Side-chain changes in a nanobody against ATP synthase subunit epsilon

The nanobody covers a patch of strands and adjoining loops on the epsilon subunit of bacterial F0F1 ATP synthase. This surface mixes hydrophobic side chains with charged ones. All structures and binding outcomes described here come from computation, and none from experiment.

Target sequence: MSDFFDLTIYSPEDIIFNNQAVELNATNSVGDFGILPGHTFFSSNIISCNLTFKSKEGTLKKYKVGPGLISVKSDKVIVVLETAENINI

Starting nanobody: QVQLVESGGGLVQPRGSLRLSCAASGFTSEIFFMSWYRQAPGKEREMVSTIFIGGDRTNYSDSVKGRFTISRDNAKNTVYLHMNSLKPEDTAVYYCNARAEGENPWGQGTQVTVSS

A model of the two together, with the target as the first chain:
Amino acid sequence: MSDFFDLTIYSPEDIIFNNQAVELNATNSVGDFGILPGHTFFSSNIISCNLTFKSKEGTLKKYKVGPGLISVKSDKVIVVLETAENINI
Amino acid sequence: QVQLVESGGGLVQPRGSLRLSCAASGFTSEIFFMSWYRQAPGKEREMVSTIFIGGDRTNYSDSVKGRFTISRDNAKNTVYLHMNSLKPEDTAVYYCNARAEGENPWGQGTQVTVSS
Repeated sequence: MSDFFDLTIYSPEDIIFNNQAVELNATNSVGDFGILPGHTFFSSNIISCNLTFKSKEGTLKKYKVGPGLISVKSDKVIVVLETAENINI
Repeated sequence: QVQLVESGGGLVQPRGSLRLSCAASGFTSEIFFMSWYRQAPGKEREMVSTIFIGGDRTNYSDSVKGRFTISRDNAKNTVYLHMNSLKPEDTAVYYCNARAEGENPWGQGTQVTVSS
């Protein structure tokens, strides 16, 4: 079991995050989903939602996001988002 | 080696139209976004429009909404910016940008000049 996965989050203007993470939660057209280390291969849309992830240090980060896509493969998670705004909480 | 080549710029009268093209080559990974930016003299570069993987999702700055349309052709390696109802404030160098895994190249730019 891997302790972490590699998470890269792109927006058109920025790379929002590019480091290791322990958890990611978001929403697709069928409901909420979560990614943990060791997740099987998965590709999905992301609808406008609150996207959260926890860094390897345990810091919770939360973004209000527009539509996008997620790809999960061999503990490499790539997220591409039309919009993303940090929610400082 | 990844490359973006813009074309289609020129001189046009107000209310006129232009179509810009951006040809992408040399990418070995999936392109997530292709975007048009512009930079007017004395101003910062600004986003104009973005098209996302799949070709169906687009975004526009408020200044160009309803006048500009971004699209991809069936070859999926060329992106267009259809500019209608052009105004003098649209005068700028227009740059193509792509975001792919590990790559964020820019084109050399194409000049658009709108003047009577």

Residues are numbered sequentially along each chain, without an antibody numbering scheme. Each design is made from, and compared with, the best one so far, called the reference.

The first design is F52Y+E101A. In the starting nanobody, Phe52 of CDR2 rests on target Glu82, while Glu101 of CDR3 forms a salt bridge with target Lys76 and lies against Ile78. Next to the reference, this variant is predicted to bind far worse. It has no reliable modelled placement. Alanine cannot keep the salt bridge and tyrosine adds a hydroxyl that needs room, but their effects cannot be separated.

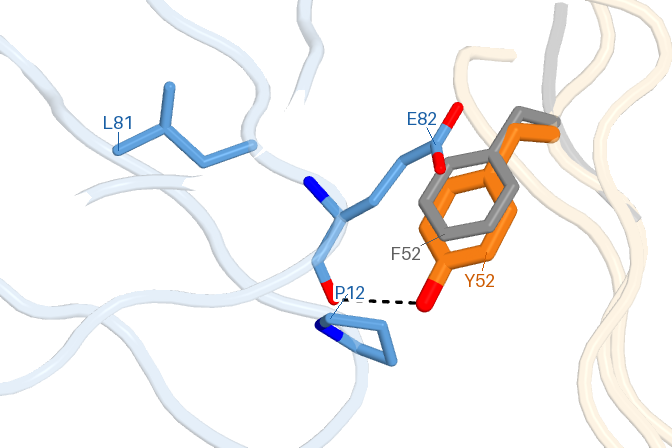
F52Y beside target Pro12, Leu81 and Glu82, with the old side chain in gray, the new one in orange and target residues in blue. Each close-up shows one of several predicted models, with close polar atoms joined by dashes; the description keeps to bonds found in a majority of the models.

R57Y replaces a CDR2 arginine that touches target Pro67 and pairs with Glu82. The change is predicted to weaken binding. The model cannot settle on a position for this variant, but tyrosine has no positive charge, so loss of the salt bridge is a likely cause.

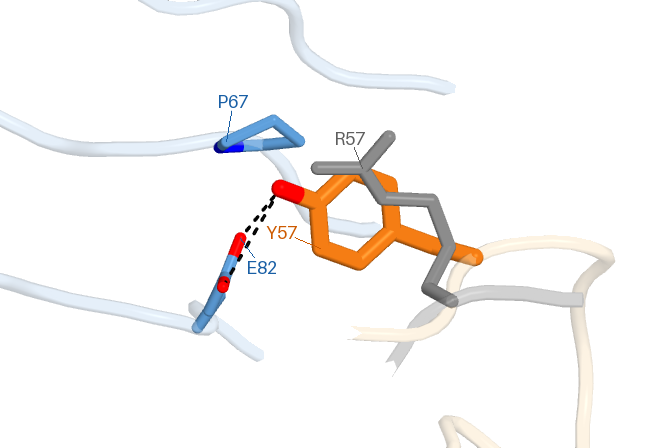
R57Y with target Pro67 and Glu82.

F33I alters a CDR1 phenylalanine that sits among target Tyr10, Ser11, Pro12, Val80 and Leu81. The variant's predicted grip on the target loosens, and its placement is uncertain. Isoleucine is also hydrophobic, which suggests that this site needs the breadth of the flat ring as well.

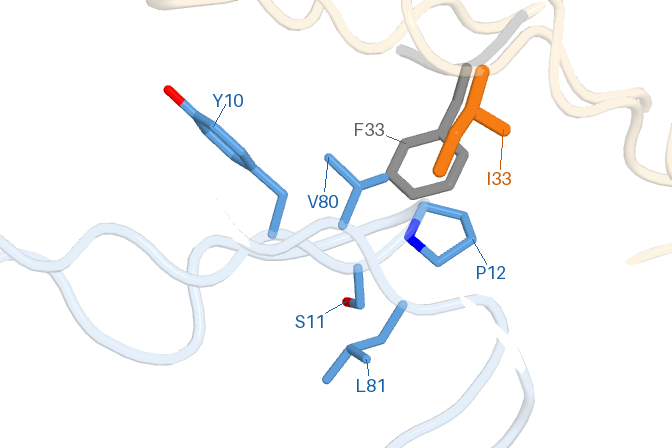
F33I with target Tyr10, Ser11, Pro12, Val80 and Leu81.

R99N changes a CDR3 arginine that hydrogen-bonds to the backbone of target Ser11 and lies along Asp14. The mutant is expected to bind far less avidly than the reference. No dependable complex emerges. Asparagine is short and polar, and probably cannot cover the surface that the long arginine side chain reaches.

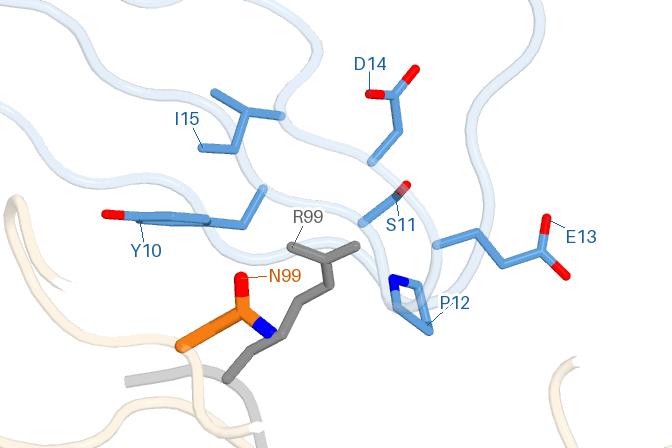
R99N with the target stretch from Tyr10 to Ile15.

N59R replaces a CDR2 asparagine that only grazes target Glu82 and Thr83. Compared with the reference, the variant is predicted to bind better. Arg59 forms a salt bridge with target Glu13 and a hydrogen bond to the backbone of Glu82. Its length and positive charge appear to suit this acidic part of the surface, and the design becomes the reference.

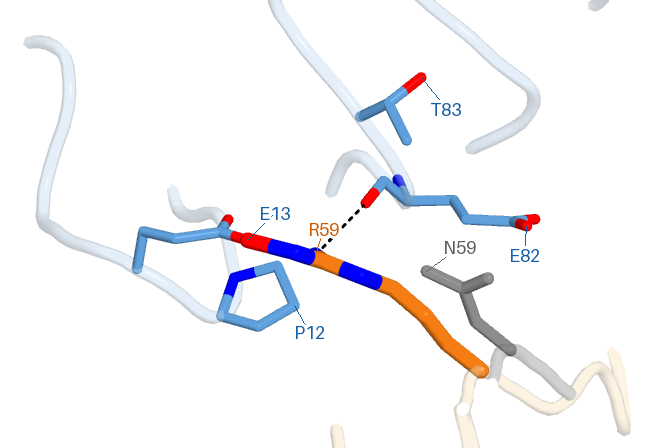
N59R with target Pro12, Glu13, Glu82 and Thr83.

F32I changes the CDR1 phenylalanine that covers target Tyr10, Ile78 and Val80. It weakens predicted binding. Ile32 still meets Tyr10 and Val80 but no longer reaches Ile78, and binder Phe52 gains a contact with Val80. The smaller side chain probably covers this hydrophobic patch less completely.

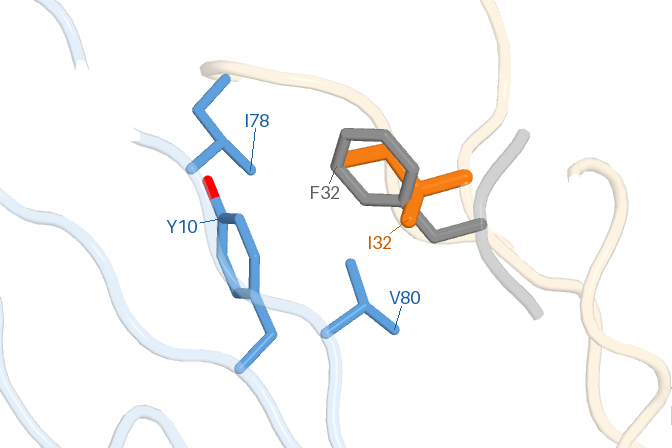
F32I with target Tyr10, Ile78 and Val80.

F32S puts serine in place of the same ring over target Tyr10, Ile78 and Val80. The modelled grip loosens greatly, and no trustworthy binding arrangement is found. Serine offers neither bulk nor a nonpolar surface, which may explain why it costs more than isoleucine.

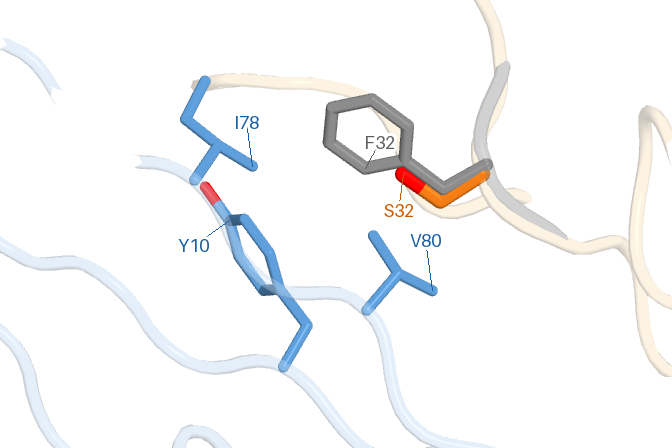
F32S, laid onto the earlier design's pose, with target Tyr10, Ile78 and Val80.

The next design is F33Q+G54Y. In the current reference, Phe33 contacts target Ser11, Pro12 and Val80, and Gly54 of CDR2 just brushes target Leu69. This mutant is expected to bind much less avidly, and its position on the target is unresolved. A polar glutamine seems ill suited to the largely nonpolar site of Phe33, but the added tyrosine could also contribute.

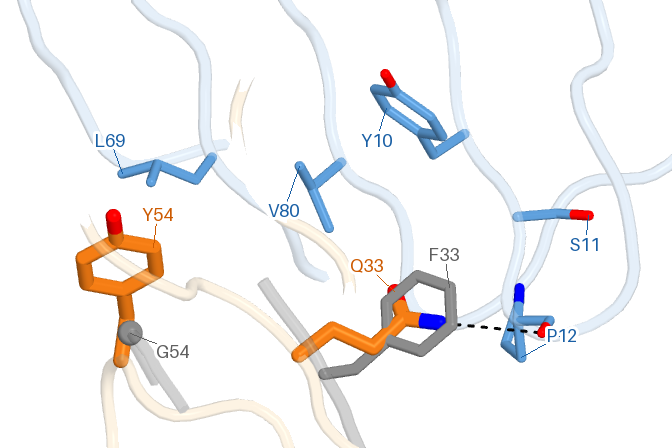
F33Q+G54Y with target Tyr10, Ser11, Pro12, Leu69 and Val80.

R57Y is now made in the reference that carries Arg59, where Arg57 still touches target Pro67 and pairs with Glu82. Against that reference, the variant is predicted to bind worse. Tyr57 rests on Glu82 but loses both the salt bridge and the Pro67 contact. Binder Phe52 trades target Pro12 for Leu69 and Val80, and binder Arg99 gains Asp14. These adjustments apparently do not make up for the lost charge pair.

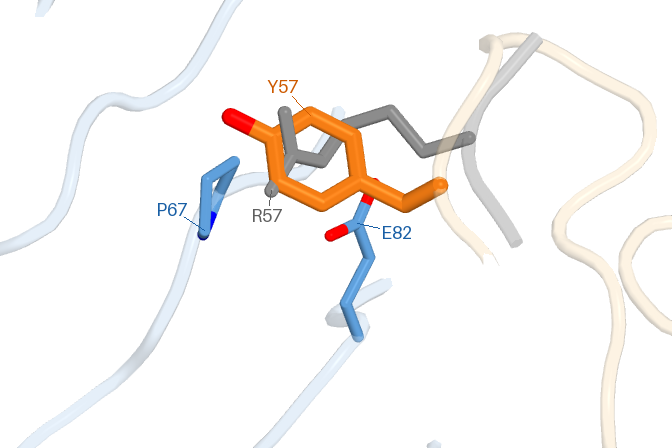
R57Y with target Pro67 and Glu82.

R59H replaces the arginine that links to target Glu13 and the Glu82 backbone. The change weakens computed binding. His59 lies against Glu82 and hydrogen-bonds to it, and binder Arg57 also leans more closely on that residue, but the salt bridge to Glu13 is gone. Histidine is shorter and mostly uncharged, which probably accounts for the loss.

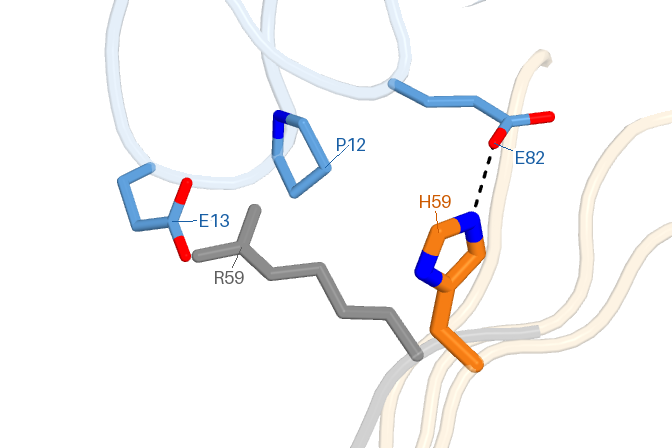
R59H with target Pro12, Glu13 and Glu82.

F32Y+R99G changes CDR1 and CDR3 together. Phe32 covers target Tyr10, Ile78 and Val80, while Arg99 in this reference lies on Tyr10 and Ile15. The predicted grip loosens sharply, with no reliable placement. Glycine removes the side chain at 99 and may make the loop more mobile, so the result says little about tyrosine alone at 32.

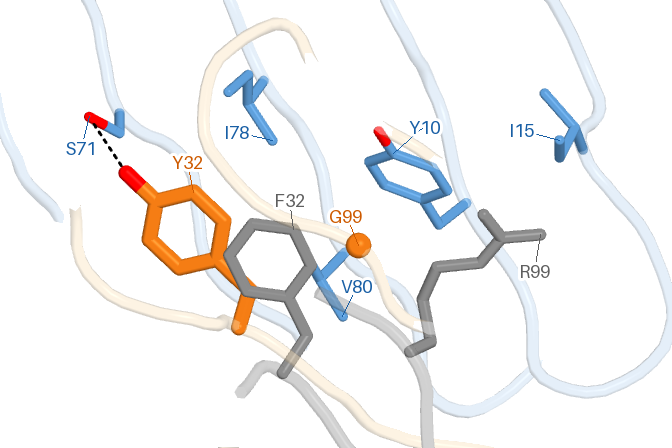
F32Y+R99G with target Tyr10, Ile15, Ser71, Ile78 and Val80.

F32V substitutes valine for the ring that spans target Tyr10, Ile78 and Val80. The mutant is expected to bind far less avidly than the reference. The model yields no convincing complex. Valine is nonpolar but smaller than isoleucine and fares worse, consistent with a need for size as well as hydrophobicity.

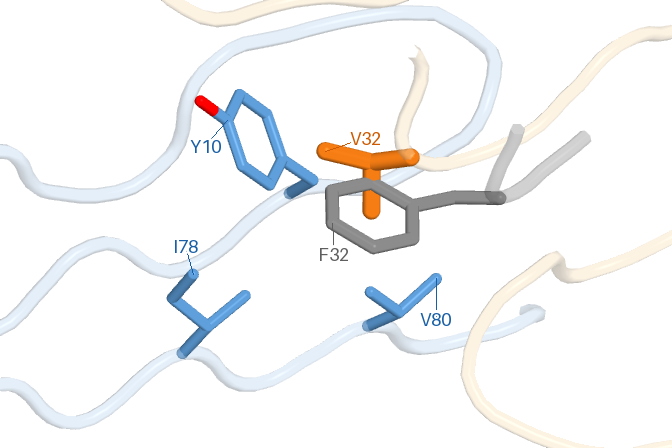
F32V with target Tyr10, Ile78 and Val80.

F32T+E101P replaces that ring again, along with the glutamate that pairs with target Lys76 and touches Ile78. Next to the reference, the variant is predicted to bind far worse, and it cannot be placed with confidence. Threonine is small, like the other replacements tested alone at 32, while proline removes the charge at 101 and constrains the CDR3 backbone. Either could be responsible.

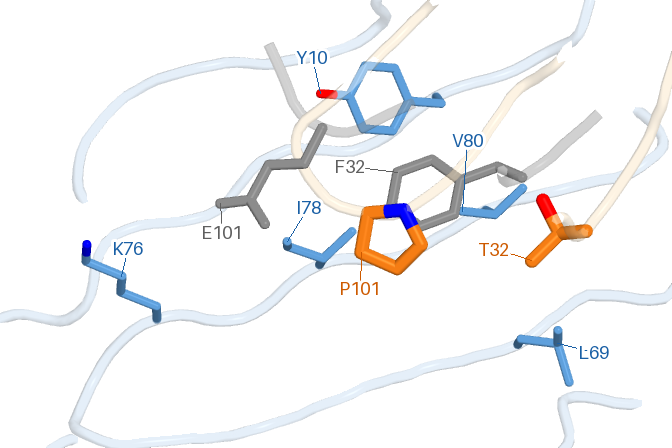
F32T+E101P with target Tyr10, Leu69, Lys76, Ile78 and Val80.

F32W+R59K alters both the ring on target Tyr10, Ile78 and Val80 and the arginine that engages Glu13 and the Glu82 backbone. The pair greatly weakens predicted binding. Lys59 keeps the interactions of arginine, while Trp32 holds Ile78 and Val80 but exchanges Tyr10 for Leu69. Elsewhere, binder Phe33 loses target Ser11, Arg57 lies closer against Glu82, and Glu101 gains a salt bridge with target Lys73. The larger ring may shift CDR1, but neither change is isolated, and the contacts do not explain so large a loss.

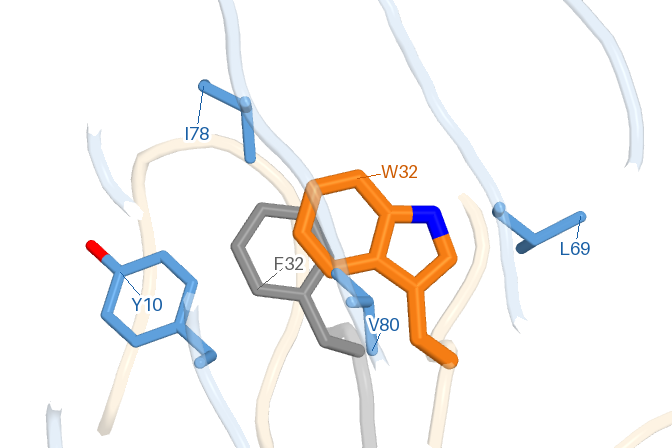
F32W with target Tyr10, Leu69, Ile78 and Val80.

R59N+G102D restores the starting residue in place of the arginine that engages target Glu13 and Glu82, and changes a CDR3 glycine that skims target Tyr10. The computed grip loosens greatly. Asn59 makes only glancing contact with Glu82, and Asp102 finds no stable partner, although binder Phe52 gains target Val80 and Leu81. Losing the Arg59 interactions probably explains part of the drop, and the aspartate may add to it.

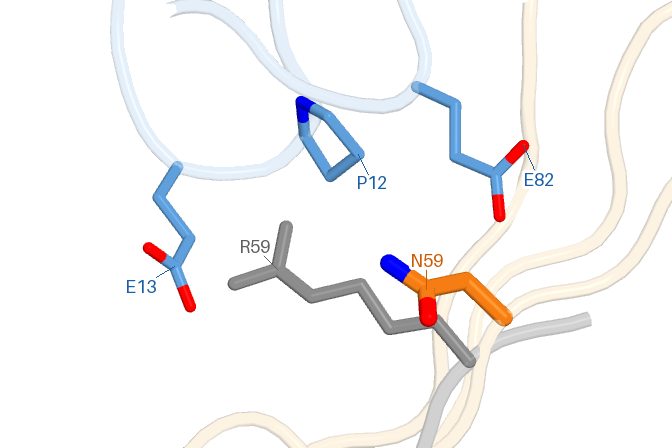
R59N with target Pro12, Glu13 and Glu82.

G54M+R99M replaces the glycine at the edge of target Leu69 and the arginine on target Tyr10 and Ile15. This mutant is expected to bind more avidly than the reference. Met54 rests on Leu69, and Met99 lies across Tyr10, Asp14 and Ile15. Binder Phe33 gains target Glu82, framework Met47 gains Glu13, Phe52 exchanges Pro12 for Leu69, and Arg57 leaves Pro67. Flexible nonpolar side chains plausibly suit both sites, and position 99 appears to need reach more than charge. The gain cannot be assigned to either methionine, and both are carried into the new reference.

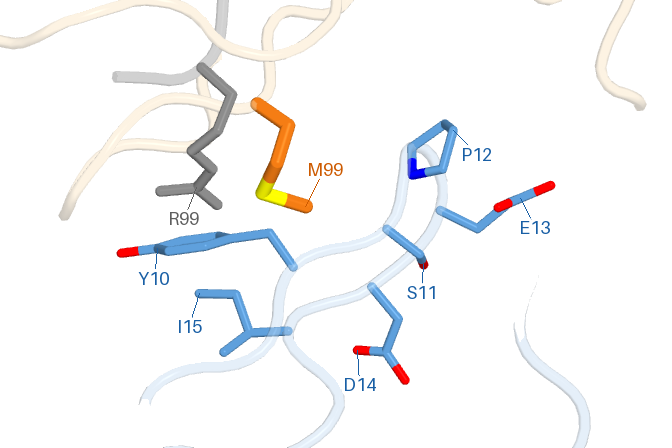
R99M with the target stretch from Tyr10 to Ile15.

G55I changes a CDR2 glycine that has no lasting contact with the target. Compared with the reference, the variant is predicted to bind better. Ile55 joins binder Phe52 and Met54 on target Leu69, and Arg57 regains Pro67. Binder Arg59 gives up its hydrogen bond to the Glu82 backbone and touches Thr83. Fuller burial of Leu69 is the likely benefit, and the change is kept.

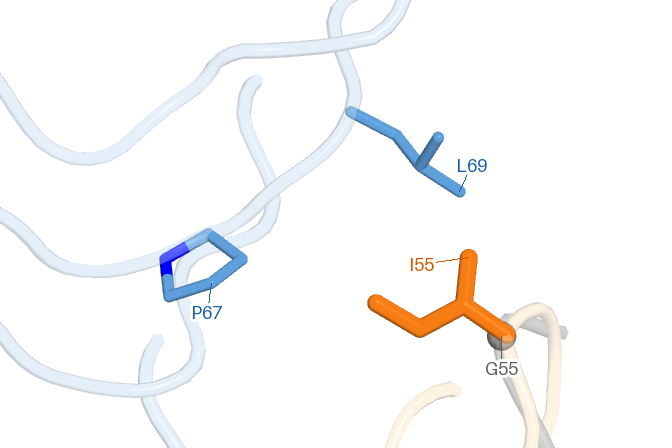
G55I with target Pro67 and Leu69.

The best design overall is G54M+G55I+N59R+R99M. It is predicted to bind far better than the starting nanobody, and its interface is modelled with confidence.

Final nanobody: QVQLVESGGGLVQPRGSLRLSCAASGFTSEIFFMSWYRQAPGKEREMVSTIFIMIDRTRYSDSVKGRFTISRDNAKNTVYLHMNSLKPEDTAVYYCNAMAEGENPWGQGTQVTVSS

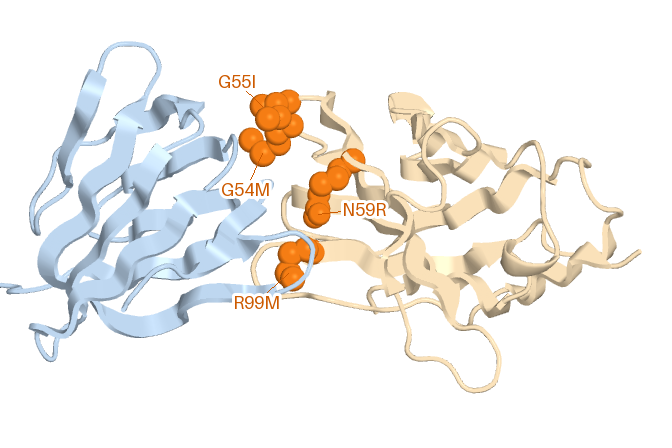
The final complex, with the target in pale blue, the nanobody in pale orange and side chains that differ from the start as orange spheres.

The predictions favor a binder that covers the target's hydrophobic surface and matches the charges around it. Phenylalanine is preferred at binder position 32, over target Tyr10 and Val80, and at 33, over Pro12, Val80 and their neighbors. Target Leu69 is best covered by nonpolar CDR2 side chains, here Phe52, Met54 and Ile55. Position 99 suits a long side chain, such as methionine, that can lie across target Tyr10, Asp14 and Ile15.

Among the charged positions, the predictions favor arginine at 57 for target Glu82 and at 59 for target Glu13. Binder Glu101 pairs with target Lys76 and seems worth keeping, although it is never changed alone. The changes to avoid are smaller or polar replacements for the CDR1 rings, short side chains at 99, and loss of positive charge at 57 or 59.